# Changing a minibinder against a TonB C-terminal domain-containing protein

This site on a TonB C-terminal domain-containing protein posed a mixed chemical problem. Nonpolar side chains lay among charged groups and exposed loop backbone, so a binder had to cover greasy surface while satisfying polar groups that would otherwise bond to water. All structures and binding outcomes here were computed, not measured.

Target sequence: MRPHPLRRSHLLWTSSLLACAVLLGCSPSPRAPAPPPASLPAPTAPEARPVDPGVPVPVDARARSWDDYRLRAARRIVAANAGGIYLDTPPDVLLAIPVLAIDLNADGSVRRIEVLRYPGQARETTQVAIEAVRRAAPFGSVAHLPRPWRITETFLFRDDRRFKPRTLD

Starting binder, 74 residues: MLVLSASLFEAFARQQGDDPENQPRTGVPFVARRLSDGSYEVEFQFSPNMSEEFRSLAEWVKERLERAAERERQ

The predicted pose of the binder on its target:
């Protein structure tokens, strides 16, 4: 005798017009510490300023290619993680080499992090790399770059558990 | 083909891991044979299906290991 799988769970969840729950009137909290409802626009940054001499930064500062974006992202990771990185040449035999794929939203925030390679030892280095990426996010807009919006980074961990992104090596 | 001391091979193998749940494409593919003097003969297994980025990493690892082996001989 075949058991009858019951697939009715989806049919009943839409039958309740939760008038009491849906129509609670989404008024603000009675005690809002927020400023007046007309939020003042943030002070306009002086976006029209010329670039500083010796640092040619484009006004929109958008990456021109995926190669350029990966380089900028690696620099952001280093900048956001100063206590956990090294800048010297990597040693010949590393402690661990986790590899992450970072899926991005159009604005350069992290949509998802996938581990492409787990190290064979010091597996906590994978989590260190993940947290380093989240600390550095957002990475800048990718809306102008071809899909998929995804970068890969390899983390070169030393025995002292400091890392260097392979992109910068 | 590369010949590694036992200690260097073991350090490399620890770095690579032998977890069967890691996909083959996530480790640097190699075969190894233990020699009669206790050293290891290692051959890296690059395939045409390997992504360019992973091949680049695997070649980088191989080059580093070659340099470490050369230093041990000196």
């Amino acid at each position: 005798m075949r058991p009858h799988p019951l697939r009715r769970s989806h049919l009943l969840w839409t039958s309740s017009l939760l008038a009491c729950a849906v129509l609670l009137g989404c008024s603000p909290s009675p005690r809002a510490p927020a400023p007046p409802p007309a939020s003042l626009p943030a002070p306009t940054a002086p976006e029209a300023r010329p670039v500083d001499p010796g640092v040619p930064v484009p006004v929109d500062a958008r990456a021109r290619s995926w190669d350029d974006y990966r380089l900028r992202a690696a620099r952001r990771i280093v900048a956001a993680n100063a206590g956990g990185i090294y800048l010297d040449t990597p040693p010949d035999v590393l402690l661990a080499i986790p590899v992450l794929a970072i899926d991005l939203n159009a604005d350069g925030s992290v949509r998802r992090i996938e581990v492409l390679r787990y190290p064979g030892q010091a597996r906590e280095t994978t989590q260190v790399a993940i947290e380093a990426v989240r600390r550095a996010a957002p990475f800048g807009s990718v809306a102008h770059l071809p899909r998929p919006w995804r970068i890969t980074e390899t983390f070169l961990f030393r025995d002292d558990r400091r890392f260097k992104p392979r992109t910068l090596d | 083909m590369l010949v590694l001391s036992a200690s260097l091979f073991e350090a490399f193998a620890r770095q690579q891991g032998d977890d069967p749940e890691n996909q083959p494409r996530t480790g640097v593919p190699f075969v190894a044979r233990r020699l009669s003097d206790g050293s290891y003969e290692v051959e890296f297994q690059f395939s045409p299906n390997m992504s360019e980025e992973f091949r680049s990493l695997a070649e980088w690892v191989k080059e580093r290991l070659e340099r470490a082996a050369e230093r041990e001989r000196q």

A script chose the changes, all in the binder, and each mutant was built on the best design so far.

## R64Y

R64, on binder helix 3, lay against target P90 and D92, hydrogen bonding to the P90 backbone and forming a salt bridge with D92. With tyrosine swapped in, the design ended up a weaker predicted binder. In a shifted pose, Y64 bonded to the backbone of target P91, D92 and V93 and touched L94, which apparently did not compensate for losing the charge pair.

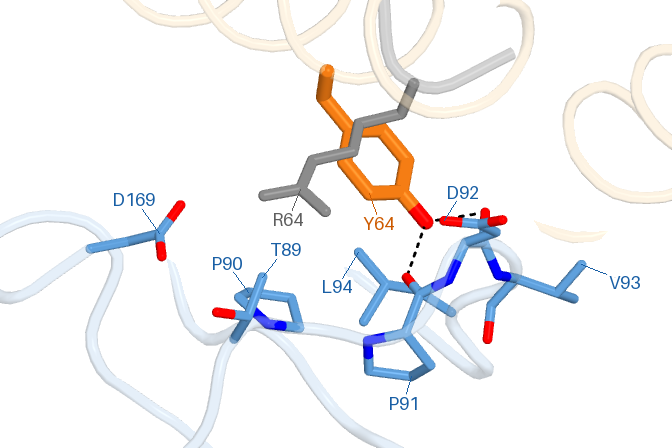
R64Y is shown with the old side chain gray, the new one orange, and target residues including P90, D92 and L94 blue. Dashes in these pictures mark polar contacts in a single prediction; the text goes by what most predictions agree on, which may be fewer bonds.

## R14H

R14, on binder helix 1, only grazed target G120 and Q121. There was reason to expect that R14H made binding weaker. Histidine grazed the same residues, but the pose moved: binder N22 and T26 met target Y118, while binder Q15 lost its backbone bond to target G120. The cost may therefore have been indirect.

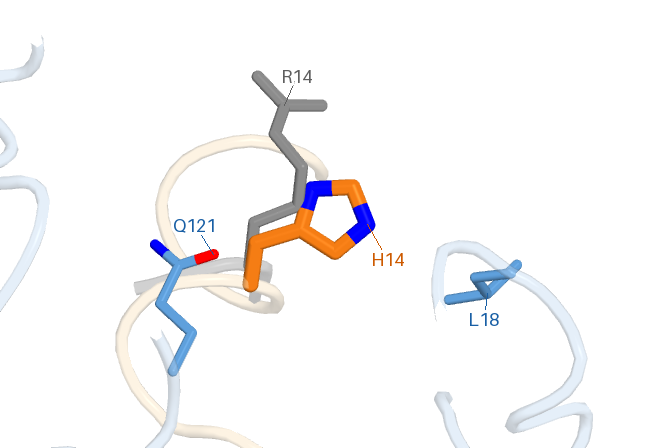
R14H is shown near target L18 and Q121, with the old binder laid onto the new pose.

## Q16R

Binder Q16, on helix 1, hydrogen bonded to target R117. Taken alone, Q16R was predicted to bind less tightly than the starting design. The pose shifted, and that bond gave way to a backbone bond with target G120. A positive charge near target R117 was plausibly unwelcome.

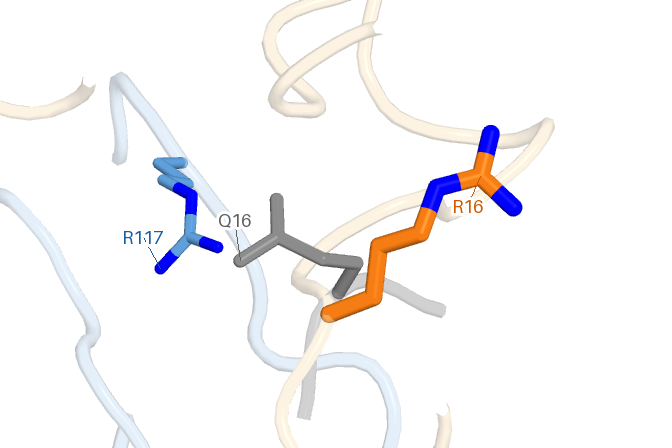
Q16R is shown beside target R117.

## A11W + N22W + A68H

Binder A11 (helix 1) and N22 (helix 2) brushed target V93 and Y118 respectively, while A68 (helix 3) rested against target D92. Together, these changes were expected to lower affinity sharply. No reliable pose emerged. The larger side chains may have crowded the interface, but none could be blamed individually.

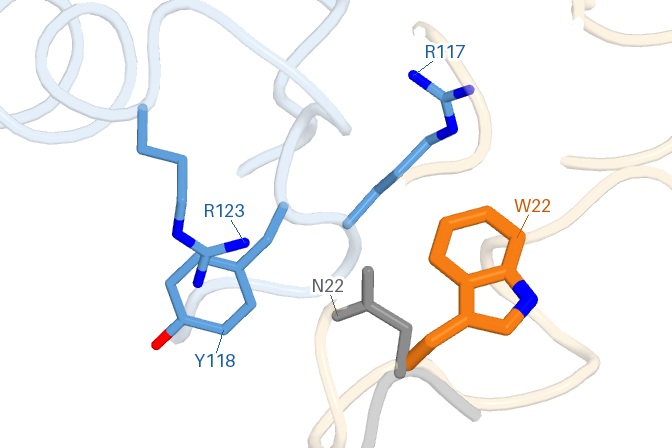
N22W is shown near target R117, Y118 and R123, with the mutant laid onto the earlier design's pose.

## N22Y + W60A + V61S

On binder helix 3, W60 nestled among target P90, L94, L156 and R166, and V61 skimmed target I97. Binder N22 lightly touched target Y118. Judged against the best design so far, this mutant showed greatly diminished predicted binding. It could not be placed with confidence. Removing the tryptophan ring was a plausible cause, though the other changes confounded it.

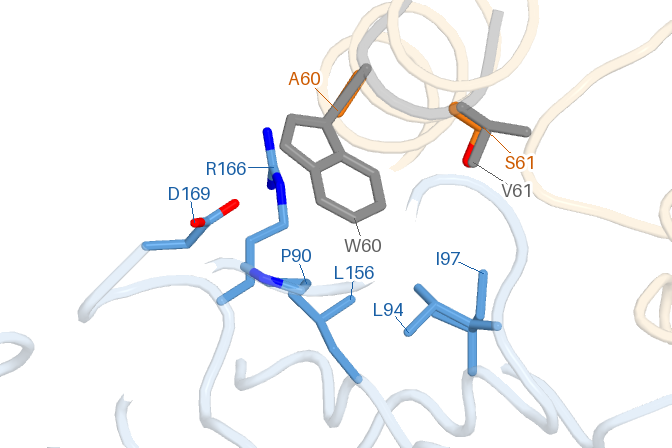
W60A + V61S is shown with target P90, L94, I97, L156 and R166.

## W60I

This change replaced only the tryptophan that met target P90, L94, L156 and R166. Modelled binding after W60I deteriorated severely, leaving no trustworthy pose. Being hydrophobic was apparently not enough, since a short, branched isoleucine cannot span the same surface as a broad indole ring.

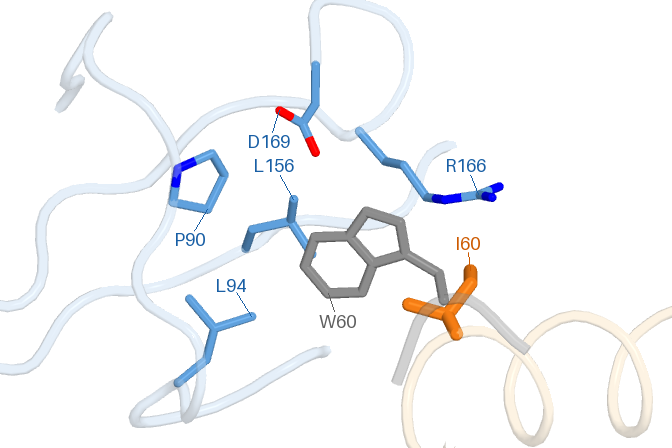
W60I is shown among target P90, L94, L156, R166 and D169.

## Q15I

Binder Q15, on helix 1, touched target I97, hydrogen bonded to the L94 backbone and shared a backbone bond with G120. Swapping in isoleucine gave a weaker predicted binder. In a different pose, I15 contacted target L94, L95 and I97, and its backbone bonded to R117. Extra nonpolar contact seemed a poor trade for the original hydrogen bonds.

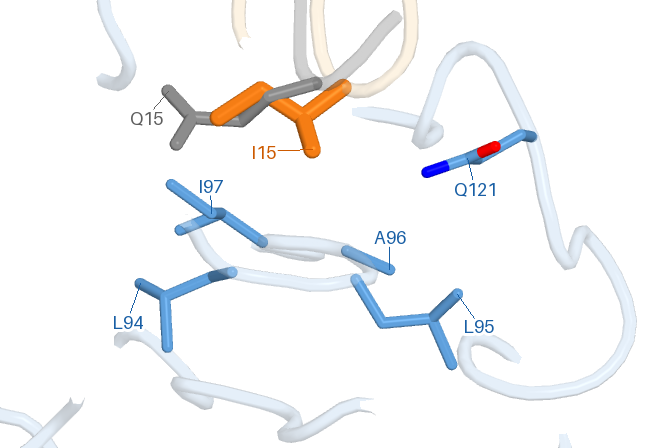
Q15I is shown near target L94, L95 and I97, with the old binder laid onto the new pose.

## Q15D

Aspartate next replaced the same glutamine beside target L94, I97 and G120. The calculations gave reason to expect weaker binding. D15 kept the I97 and G120 contacts, bonded to the backbone of I97 instead of L94, and formed a salt bridge with target R117. The pose shifted, and binder R14 met target Q121. These contacts did not explain the loss, though the short side chain may have reached its partners awkwardly.

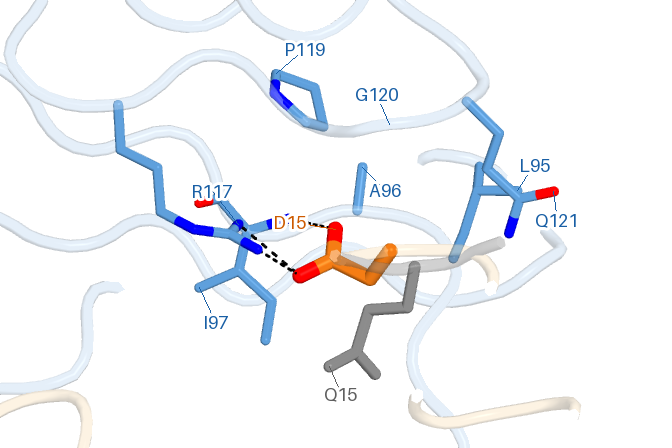
Q15D is shown with target A96, I97, R117 and G120.

## Q15E

Glutamate put a negative charge at glutamine's length, again where Q15 met target L94, I97 and G120. Taken alone, this mutant was predicted to bind more tightly, and it became the best design so far. In a shifted pose, E15 lay against target A96 and I97, bonded to the I97 backbone, kept the G120 bond and paired with R117. Since aspartate also made that salt bridge, the benefit probably required both charge and reach.

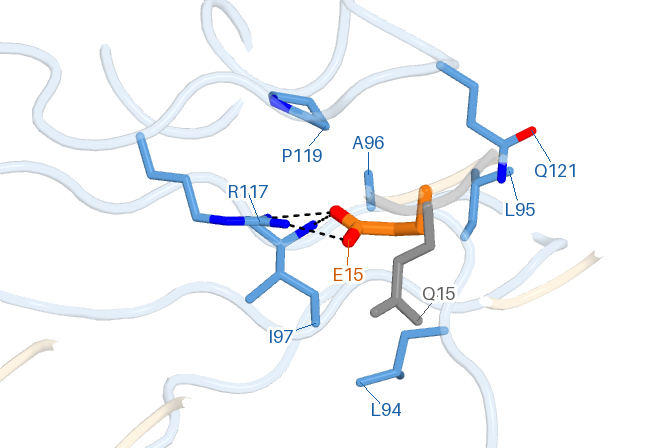
Q15E is shown with target L94, A96, I97 and R117.

## S7E + D18N + Q23R

Binder S7 (helix 1), D18 (a loop) and Q23 (helix 2) had no lasting contact with the target. The combination was expected to raise affinity, and all three changes were carried forward. The new residues made no steady contact either, although binder F54 gained one with target R117. An indirect effect seemed likely, with no single change isolated.

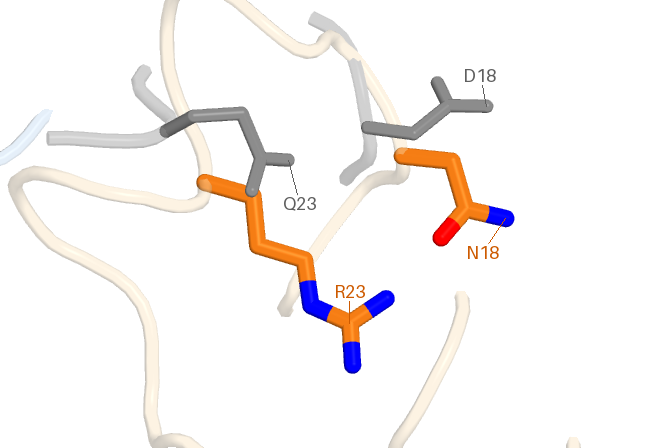
Q23R and D18N are shown, with no target residue close enough to draw.

## L8F

L8, on binder helix 1, just reached target V93. Against the best design so far, L8F conferred diminished predicted binding. The ring settled against target D92 and V93, but the pose moved, separating binder F54 from target L116 and R117, and binder L57 from target I97. A local gain apparently cost better packing elsewhere.

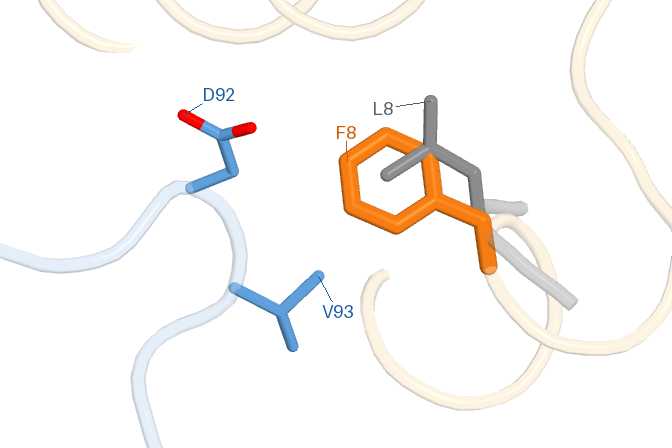
L8F is shown beside target D92 and V93.

## E53H

E53, on binder helix 3, made glancing contact with target T152. Computed binding after E53H remained comparable, so the change was not kept. Histidine touched target V99 and T152 and hydrogen bonded to T154, a reminder that added contacts need not bring a net gain.

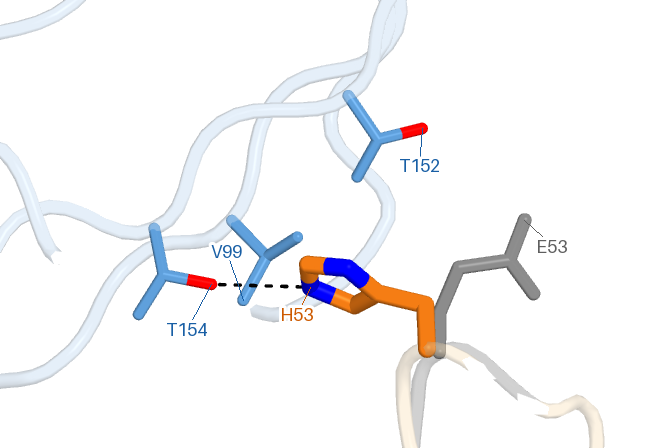
E53H is shown with target V99, T152 and T154.

## E15R + G17S + L57Y

Binder E15 engaged target A96, I97, R117 and G120. The binder's loop residue G17 skimmed target G120, and L57 on helix 3 sat against target I97 and T154. With all three swapped, the design ended up a far weaker predicted binder, lacking a dependable pose. Charge reversal beside target R117 was one suspect, and crowding by tyrosine another.

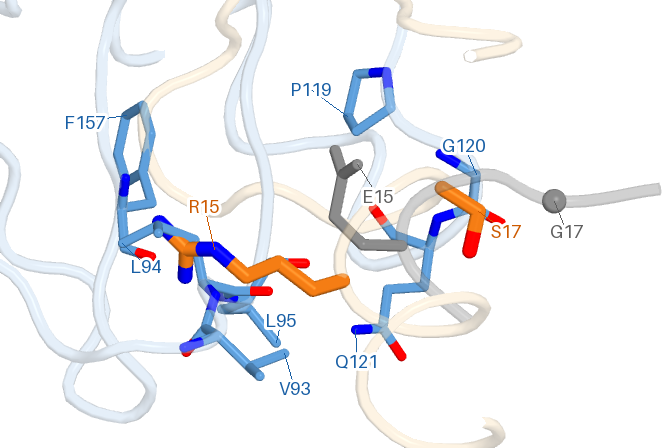
E15R + G17S is shown near target L94, P119 and G120, with the mutant laid onto the earlier design's pose.

## P24E

P24, on binder helix 2, made no consistent target contact. There was reason to expect that P24E made binding stronger, and it was kept. E24 likewise had no steady partner, but binder L57 gained contact with target R166. Replacing proline may have relaxed the helix, or the charge may have helped; the contacts did not settle it.

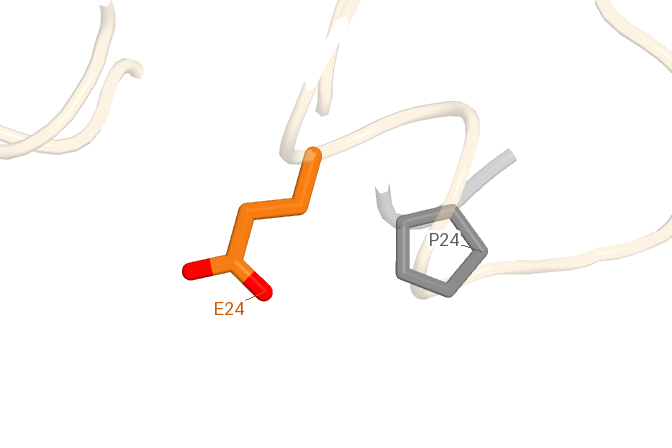
P24E is shown, with no target residue near enough to draw.

## R14Y

Binder R14 still only brushed target G120 and Q121. Taken alone, R14Y was predicted to bind about as tightly as the best design so far, and was not adopted. Tyrosine stayed equally peripheral, while binder R64 gained a salt bridge with target D92. Why tyrosine was tolerated when histidine, in the earlier background, was not remained unclear.

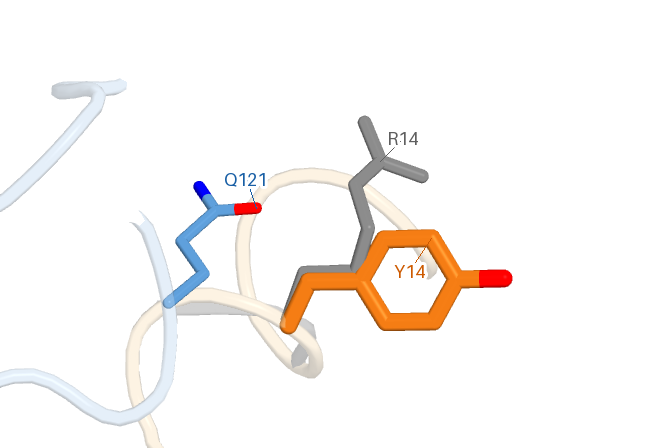
R14Y is shown beside target Q121.

## T26S + F54Q + E63R

Binder T26, on helix 2, touched target R117 and bonded to it through its own backbone. On binder helix 3, F54 covered target V99, L116 and R117, while E63 had no steady partner. These changes were expected to leave affinity roughly intact, and were not kept.

S26 still touched target R117 and bonded to the L116 backbone. Neither Q54 nor R63 engaged the target steadily, and in the shifted pose binder L57 lost target I97, T154 and R166. The contacts did not explain why so much lost packing was tolerated.

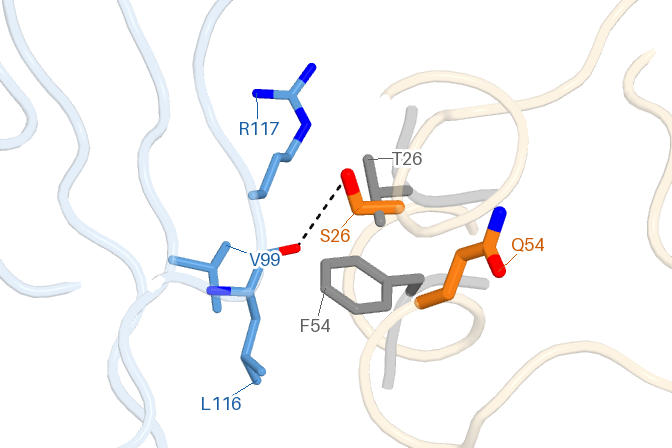
T26S + F54Q is shown with target V99, L116 and R117.

## E15Q

This reversion removed the charge from binder E15, which paired with target R117 and also met A96, I97 and G120. Judged against the best design so far, it conferred diminished modelled binding. Glutamine kept the G120 bond and returned to the target L94 backbone, losing the other contacts. That supported the case for a long, acidic side chain here.

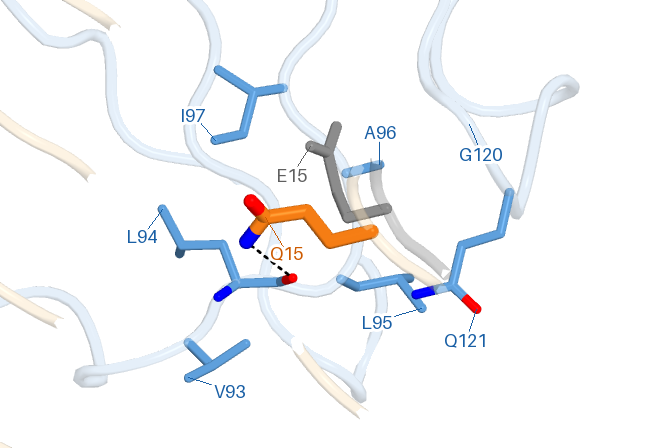
E15Q is shown with target L94, A96, I97 and G120.

## E15T + T26S + F54Y

Binder E15, T26 and F54 all converged on target R117, with E15 also meeting target A96, I97 and G120, and F54 target V99 and L116. Predicted binding after these changes deteriorated greatly. T15 and S26 only grazed the target, and Y54 had no stable contact. Binder L57 lost target R166, although binder R14 gained target Q121 and binder R64 paired with target D92. Because T26S and another F54 replacement had been tolerated together, E15T was the likeliest cause, but it was not isolated.

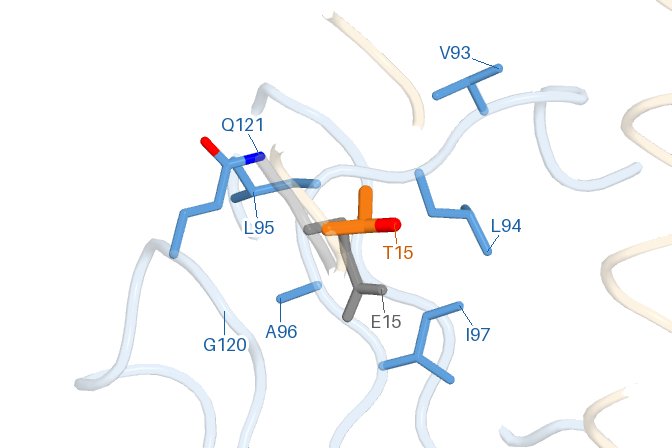
E15T is shown with target L94, L95, I97 and G120.

## The final design and what this target wants

The best design overall carried S7E + Q15E + D18N + Q23R + P24E. It was predicted to bind far better than the start, with a confidently modelled interface.

Final sequence: MLVLSAELFEAFAREQGNDPENRERTGVPFVARRLSDGSYEVEFQFSPNMSEEFRSLAEWVKERLERAAERERQ

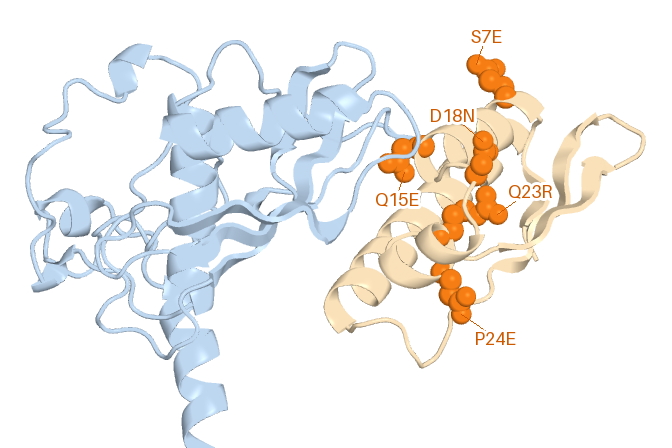
The final complex is shown with the target pale blue, the binder pale orange and side chains that differ from the start as orange spheres.

The predictions favored glutamate at binder position 15, reaching both target R117 and the I97 backbone, and tryptophan at position 60, spanning target P90, L94, L156 and R166. Arginine was preferred to tyrosine at binder position 64, beside target P90 and D92, where binder R71 supplied a salt bridge. Binder F54 and L57 added nonpolar packing, although F54 was replaceable in one combination. Changes outside the direct interface also helped.

The predictions disfavored a shorter or uncharged residue at position 15, a smaller one at 60, arginine at 16, histidine at 14 and phenylalanine at 8. New contacts were a poor guide by themselves, especially when they came with a displaced pose.